A binder for this site on the bacterial Cys-tRNA(Pro)/Cys-tRNA(Cys) deacylase faces a mixed surface. Hydrophobic side chains lie among charged ones, and much of the site consists of loops, whose backbone offers polar groups of its own. The starting design is an 80-residue minibinder that meets this surface with two helices.

Target sequence: MGKKQKTNAVRILEQQKISFDLIEYDLSGDQVDGVTVANKIGYPVFVVYKTLLVTAGTNKYFVCIIPVDKELDLKSVAKVVGEKKVELLSLKDLLPTTGYIRGGCSPIGMKKLFPTIIDESAQNLDYIIVSGGKIGLQVKLAVPNLLKMTKGKLTSISKKKSD

Starting binder sequence: NERMERLRKEIKRLMPIVMALYVILDILQKQLRKDSGYINRYQLKRQIRKLTRKIIFLQQKAQDLFQELQVLEEEAAAAQ

The predicted pose of the binder on its target:
Amino acid sequence: MGKKQKTNAVRILEQQKISFDLIEYDLSGDQVDGVTVANKIGYPVFVVYKTLLVTAGTNKYFVCIIPVDKELDLKSVAKVVGEKKVELLSLKDLLPTTGYIRGGCSPIGMKKLFPTIIDESAQNLDYIIVSGGKIGLQVKLAVPNLLKMTKGKLTSISKKKSD
Amino acid sequence: NERMERLRKEIKRLMPIVMALYVILDILQKQLRKDSGYINRYQLKRQIRKLTRKIIFLQQKAQDLFQELQVLEEEAAAAQ
Repeated sequence: MGKKQKTNAVRILEQQKISFDLIEYDLSGDQVDGVTVANKIGYPVFVVYKTLLVTAGTNKYFVCIIPVDKELDLKSVAKVVGEKKVELLSLKDLLPTTGYIRGGCSPIGMKKLFPTIIDESAQNLDYIIVSGGKIGLQVKLAVPNLLKMTKGKLTSISKKKSD
Repeated sequence: NERMERLRKEIKRLMPIVMALYVILDILQKQLRKDSGYINRYQLKRQIRKLTRKIIFLQQKAQDLFQELQVLEEEAAAAQ
């Protein structure tokens, strides 16, 4: 019984025959933020991206993919998607909306294909690393393949973290 | 469907617990950034590690239940 059940992200990648690397990392330690994840898996911070959802209310959801060491620029997102205002999706709504949990939210294999914006910083990367759909799991794939799978749009939606 | 209702109830029970634990985690992490004492930092790091492991366990459990529920809901819809 039981063992490793494939996440939706991994299952969809395999079904579509997309080339990817699966990267697991140990969850022991002090903290599991995105920069720590990059160090644990041995990749530069600038290729590791996090997936955040925003809402404009009335069941309007948008997927935002930004570097793990950056903050989401909500004003820029609102402009790009043509909404007056957007806000981060609350934690209680993340699982029922996406099928993923915080810290394990993949842009691949959500319940629905939501409009997806990838931060412009990804444009010239040879590869990108995003969540594989659970905590402790990352996937590495070519940026053009992520764009195709998500029908994503590249635009500037991140800003430097405030202290 | 009785199984589907059990899954919904368990997910409903787990998510508020996870949210509360994240609030506690945030408090501890802020305290760690401010505390310079070696013993206090060691104790805070230990608490943060234990809490983080609990959060991860409960979140993964909730996701597994949700994925099972999603499959059952899709099967029920296909049978109509």

All structures and outcomes here are computed rather than measured, so real binding may differ. Each variant is made from, and compared with, the best design so far, called the reference. Substitutions are always in the binder, and target residues are marked as such.

## Variant 1

Problem: Is predicted binding worse or better with Q59→L/Q63→V?

Solution: Far worse. Both glutamines lie on helix 2. Q59 rests on target I101 and hydrogen-bonds to the backbone of target R102, while Q63 contacts target L95, Y100 and I101 and bonds to the backbone of target G133. Leucine and valine side chains cannot form these bonds, which may be why the variant has no reliable placement on the target.

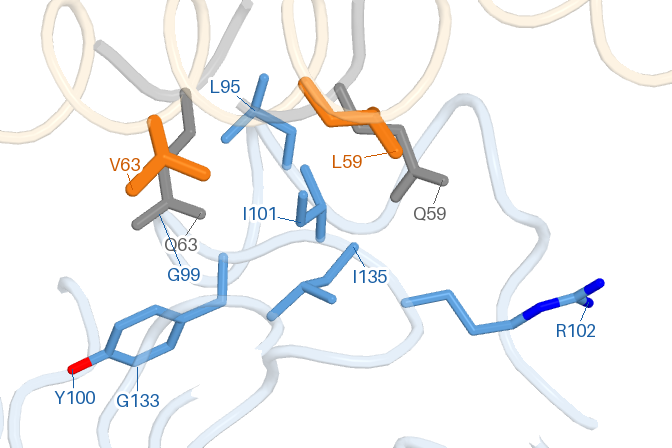
Q59→L/Q63→V near target I101, R102 and G133, with old side chains in gray, new ones in orange and target residues in blue. Throughout, dashed lines are the polar contacts of just the one model drawn; some don't hold up in repeat predictions, and the text doesn't count them.

## Variant 2

Problem: In brief, what is the expected effect of S36→T/Q70→E on binding?

Solution: It is expected to enhance binding. On helix 2, Q70 only grazes target K111, whereas E70 settles against it, plausibly because a negative side chain suits the lysine. Loop position 36 makes no lasting target contact with either residue. That points toward E70, although neither substitution is tested alone. Both enter the reference.

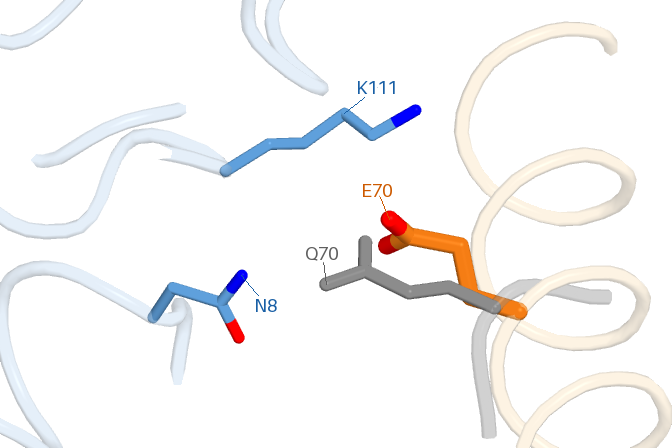
Q70→E beside target N8 and K111.

## Variant 3

Problem: True or false: relative to the reference, R49→A/A62→T is predicted to favor binding.

Solution: False; it is predicted to disfavor binding strongly. R49 on helix 2 lies against target G29, a contact that alanine gives up. Further along the helix, T62 meets target L95 more fully than A62 does, but the neighboring binder Q63 loses a hydrogen bond that it makes in the reference to the backbone of target G99. Either loss could contribute.

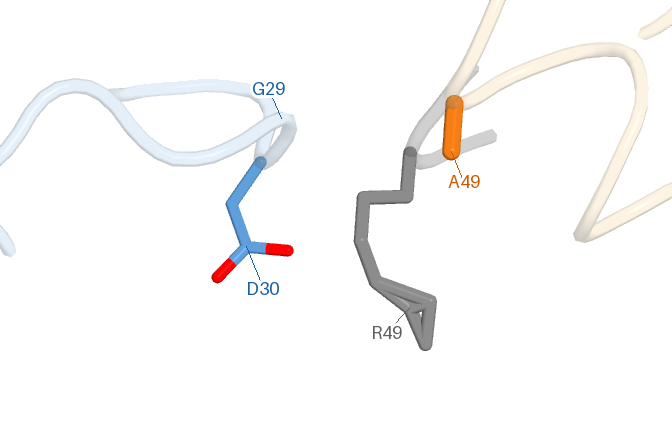
R49→A beside target G29 and D30.

## Variant 4

Problem: Report the expected binding outcome of M19→A/Q63→I.

Solution: Likely much impaired relative to the reference. M19 on helix 1 spans target L91 and K92, and alanine reaches only the leucine. I63 keeps target I101 but loses target L95 and the backbone bonds to target G99 and G133. The binder also shifts: its I56 leaves target I135, its M15 meets target K92 and L95, and its D26 pairs with target R102. These new contacts apparently fail to compensate.

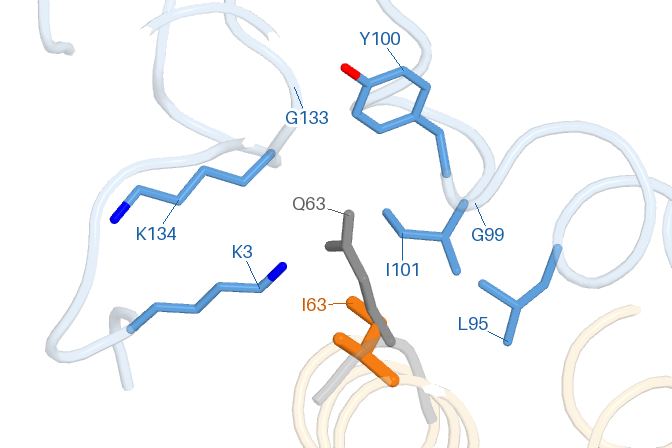
Q63→I among target L95, G99, I101 and G133.

## Variant 5

Problem: Does Q60→F/E70→M strengthen predicted binding?

Solution: No, predicted binding gets much weaker. On helix 2, F60 adds target L27 and I135 to the existing contact with target I101, and M70 still lies against target K111 but carries no charge. Binder M15 gains target L95, and binder E74 forms a salt bridge with target R11. Against these gains, binder R49 leaves target G29 and binder Q63 loses its bond to target G99. The added contacts seem to be worth less than what is given up.

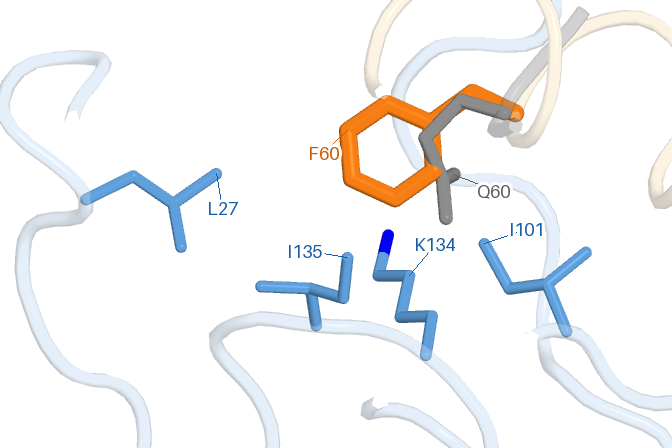
Q60→F near target L27, I101 and I135.

## Variant 6

Problem: Is modelled binding worse or better with T52→I/F66→H?

Solution: Better. T52 on helix 2 hardly reaches target D30, but the larger isoleucine sits against target D30 and V32, and binder I56 gains contact with target L27. H66 retains target L95 and K111 while giving up the phenylalanine's contacts with target P96 and G99. Closer packing around position 52 is a plausible cause, though the two effects are not separated. Both substitutions are carried forward.

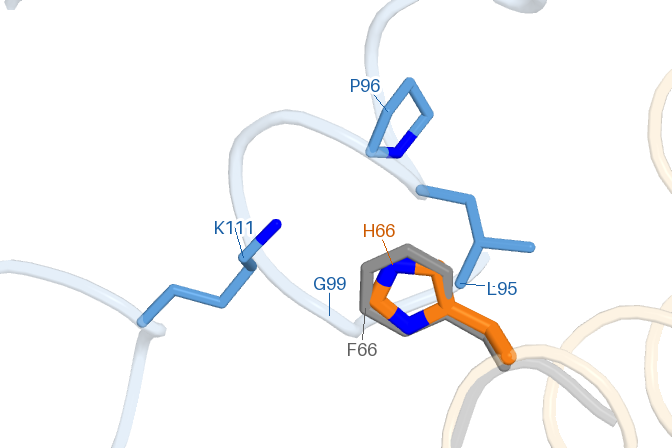
F66→H beside target L95, P96, G99 and K111.

## Variant 7

Problem: What effect on binding is expected from V18→S/Y22→H?

Solution: It is expected to diminish binding greatly. On helix 1, V18 brushes target L91, and Y22 lies against target L91 and R102. The variant yields no trustworthy bound structure, so its contacts cannot be read. One inference is that the smaller, more polar pair covers the target's leucine poorly.

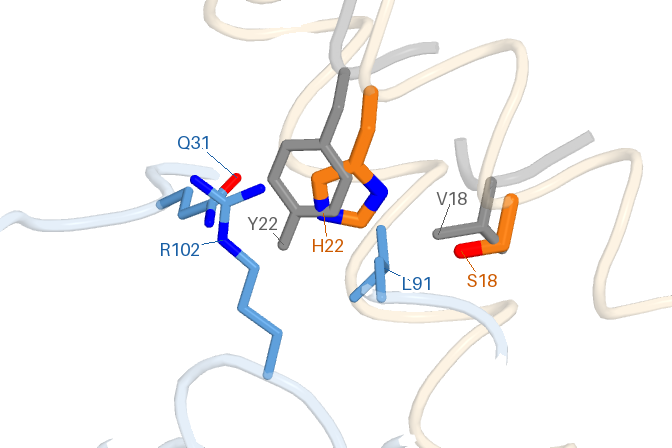
V18→S/Y22→H near target Q31, L91 and R102.

## Variant 8

Problem: True or false: I56→L/E70→N would improve predicted binding over the reference.

Solution: False; predicted binding declines. I56 on helix 2 touches both target L27 and I135, while leucine, the same size but differently branched, keeps only the latter. E70 forms a salt bridge with target K111 in the current reference, and neutral N70 scarcely reaches that lysine. Shape and charge may both play a part.

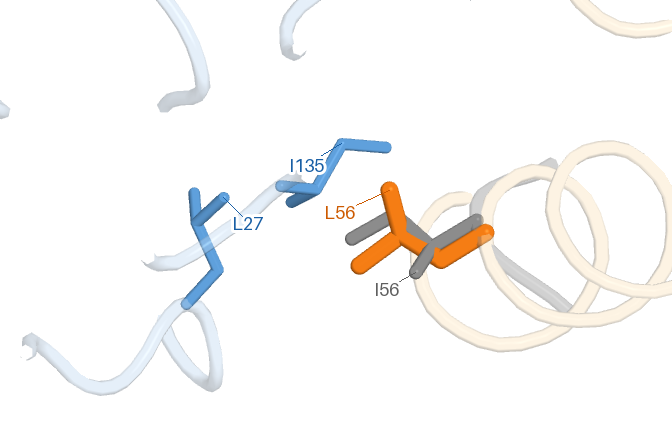
I56→L beside target L27 and I135.

## Variant 9

Problem: Give the expected binding outcome of I11→L/Y22→F/Q59→E/E70→K.

Solution: Likely far below the reference. No dependable complex emerges, so only the old contacts offer clues. K70 puts a positive charge where glutamate pairs with target K111. E59 lacks the amide donor with which glutamine can bond to the backbone of target R102. F22 removes the hydroxyl from a ring that meets target L91 and R102, while binder I11 has only a marginal contact with target L95 to lose. No single substitution can be blamed.

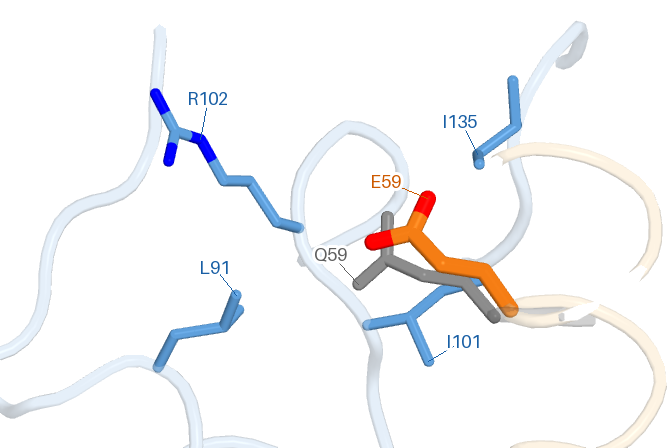
Q59→E, with the variant laid onto the earlier design's pose, near target L91, I101, R102 and I135.

## Variant 10

Problem: Does K12→D/P16→D/Q60→T/L72→A strengthen computed binding?

Solution: Yes, it is predicted to strengthen binding. K12 and P16 on helix 1 have no stable target contact, whereas both aspartates form salt bridges with target K92, and binder M15 gains target L91. Charge pairing is a likely reason, and removing a proline may also steady the helix. Q60 skims target I101 and I135, T60 skims only the former, and position 72 stays out of the interface. All four substitutions join the reference as a group.

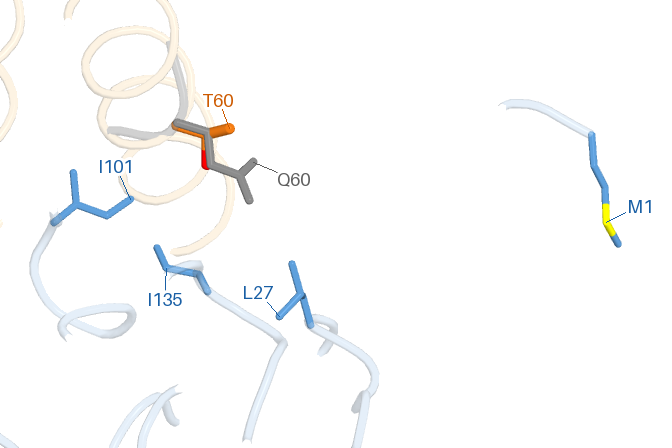
Q60→T near target L27, I101 and I135.

## Variant 11

Problem: With D12→Y/I56→A/Q59→K/A62→V, is predicted binding worse or better?

Solution: Worse by a wide margin. The binder can no longer be placed with confidence. Tyrosine cannot replace the salt bridge from D12 to target K92, alanine is probably too short to span target L27 and I135, and lysine replaces the amide that bonds to target R102. V62 adds bulk near target L95. Several losses may be acting together.

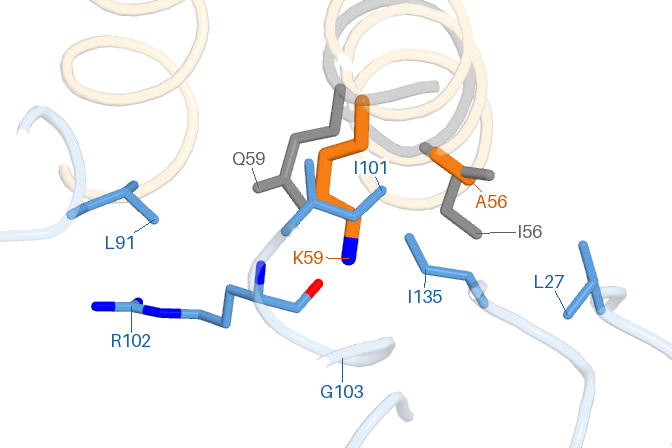
I56→A/Q59→K, with the variant laid onto the earlier design's pose, near target L27, I101, R102 and I135.

## Variant 12

Problem: How is V18→I/I52→M/I56→V/E70→D expected to affect binding?

Solution: It is expected to diminish binding. I52 fits against target D30, Q31 and V32, but flexible methionine merely brushes target D30. This is the clearest loss, though it is not isolated. V56 keeps target L27 and I135, and position 18 remains at the edge of target L91. The shorter D70 preserves the salt bridge with target K111 without the packing, and binder H66 gains a hydrogen bond to that lysine.

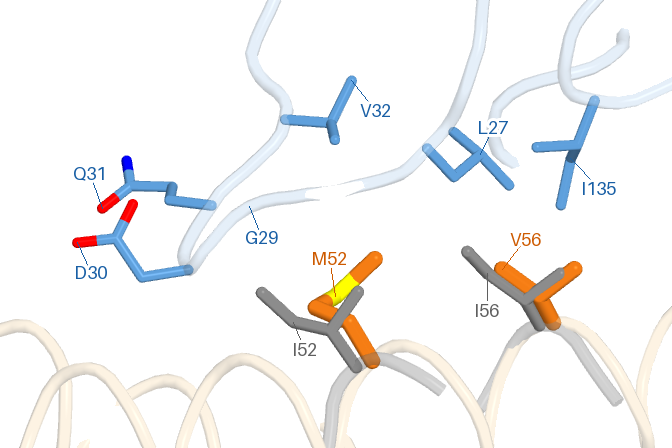
I52→M/I56→V beside target L27, D30, Q31, V32 and I135.

## Variant 13

Problem: True or false: compared with the reference, I56→R/Q63→N is expected to favor binding.

Solution: False; expected binding falls sharply. R56 stays on target L27 and bonds to its backbone, but loses target I135. N63 retains target I101 while losing target L95 and the bonds to target G99 and G133. Asparagine has the same amide as glutamine on a chain one carbon shorter, which suggests that reach matters here. Binder M15 also leaves target L91.

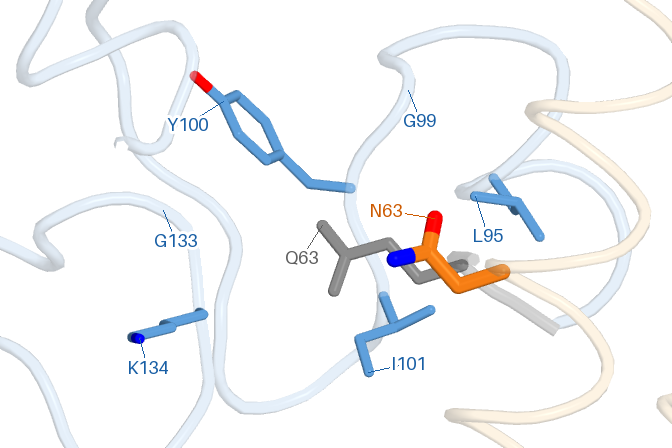
Q63→N among target L95, G99, I101 and G133.

## Variant 14

Problem: State the expected binding outcome of I11→V/Y22→E.

Solution: Likely impaired relative to the reference. Position 11 only grazes target L95 with either residue. E22 keeps contact with target L91 and trades the tyrosine's packing against target R102 for a salt bridge. A broad ring may suit this spot better than an opposite charge does, although V11 could also contribute.

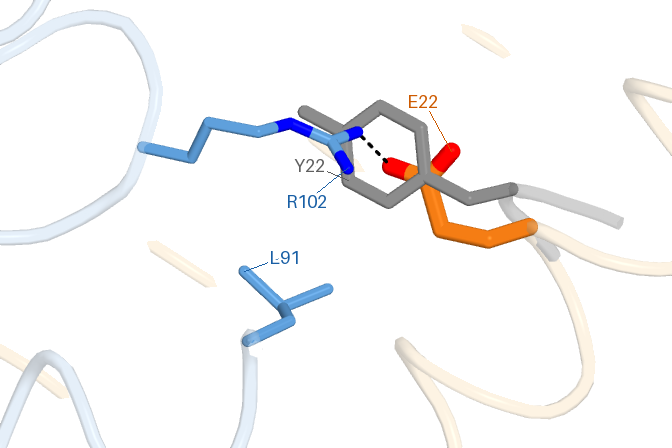
Y22→E beside target L91 and R102.

## Variant 15

Problem: Is Y22→R/Q63→N predicted to strengthen binding?

Solution: No, predicted binding becomes far weaker. The variant finds no convincing position on the target. R22 would bring a positive charge to where tyrosine meets target L91 and R102, and N63 is probably again too short for the backbone of target G99 and G133.

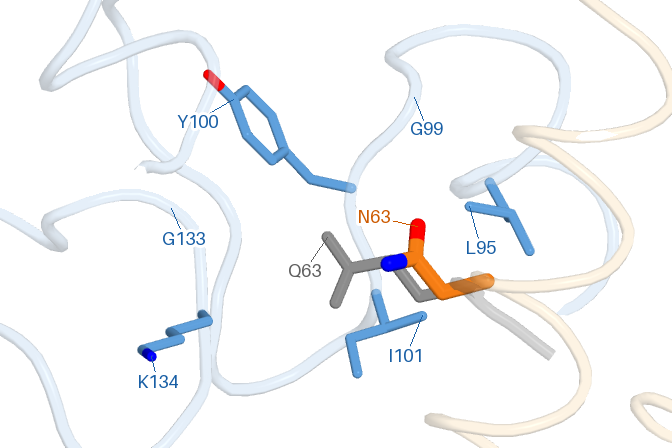
Q63→N near target G99, Y100, I101 and G133.

## What this target wants

The best design overall is variant 10, which carries K12→D/P16→D/S36→T/T52→I/Q60→T/F66→H/Q70→E/L72→A. Its predicted binding is far better than that of the start, and its interface is modelled with confidence.

Final binder sequence: NERMERLRKEIDRLMDIVMALYVILDILQKQLRKDTGYINRYQLKRQIRKLIRKIIFLQTKAQDLHQELEVAEEEAAAAQ

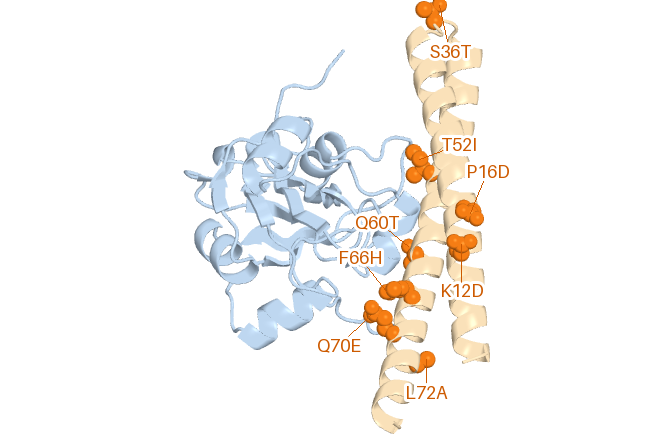
The whole final complex, with the target in pale blue, the binder in pale orange and side chains that differ from the start as orange spheres.

Every variant combines substitutions, so preferences at single positions are inferences. At the center, the predictions favor glutamine at binder positions 59 and 63, lying on target I101 and bonding to the backbone of target R102, G99 and G133. Around them they favor well-fitted nonpolar surface: I52 against target D30, Q31 and V32, I56 against target L27 and I135, and M15, M19 and Y22 over target L91. Binder I48 and R49 add contact at target D30, and binder H66 rests on target L95. Toward the edges they favor acids facing lysines, with D12 and D16 at target K92 and E70 at target K111.

The predictions disfavor variants that replace either central glutamine or Y22, trim M19 or R49 to alanine, or remove the negative charge at position 70. Variants with conservative replacements for I52 or I56 also fall behind, and extra contacts bring no predicted benefit when the central backbone hydrogen bonds are lost along the way.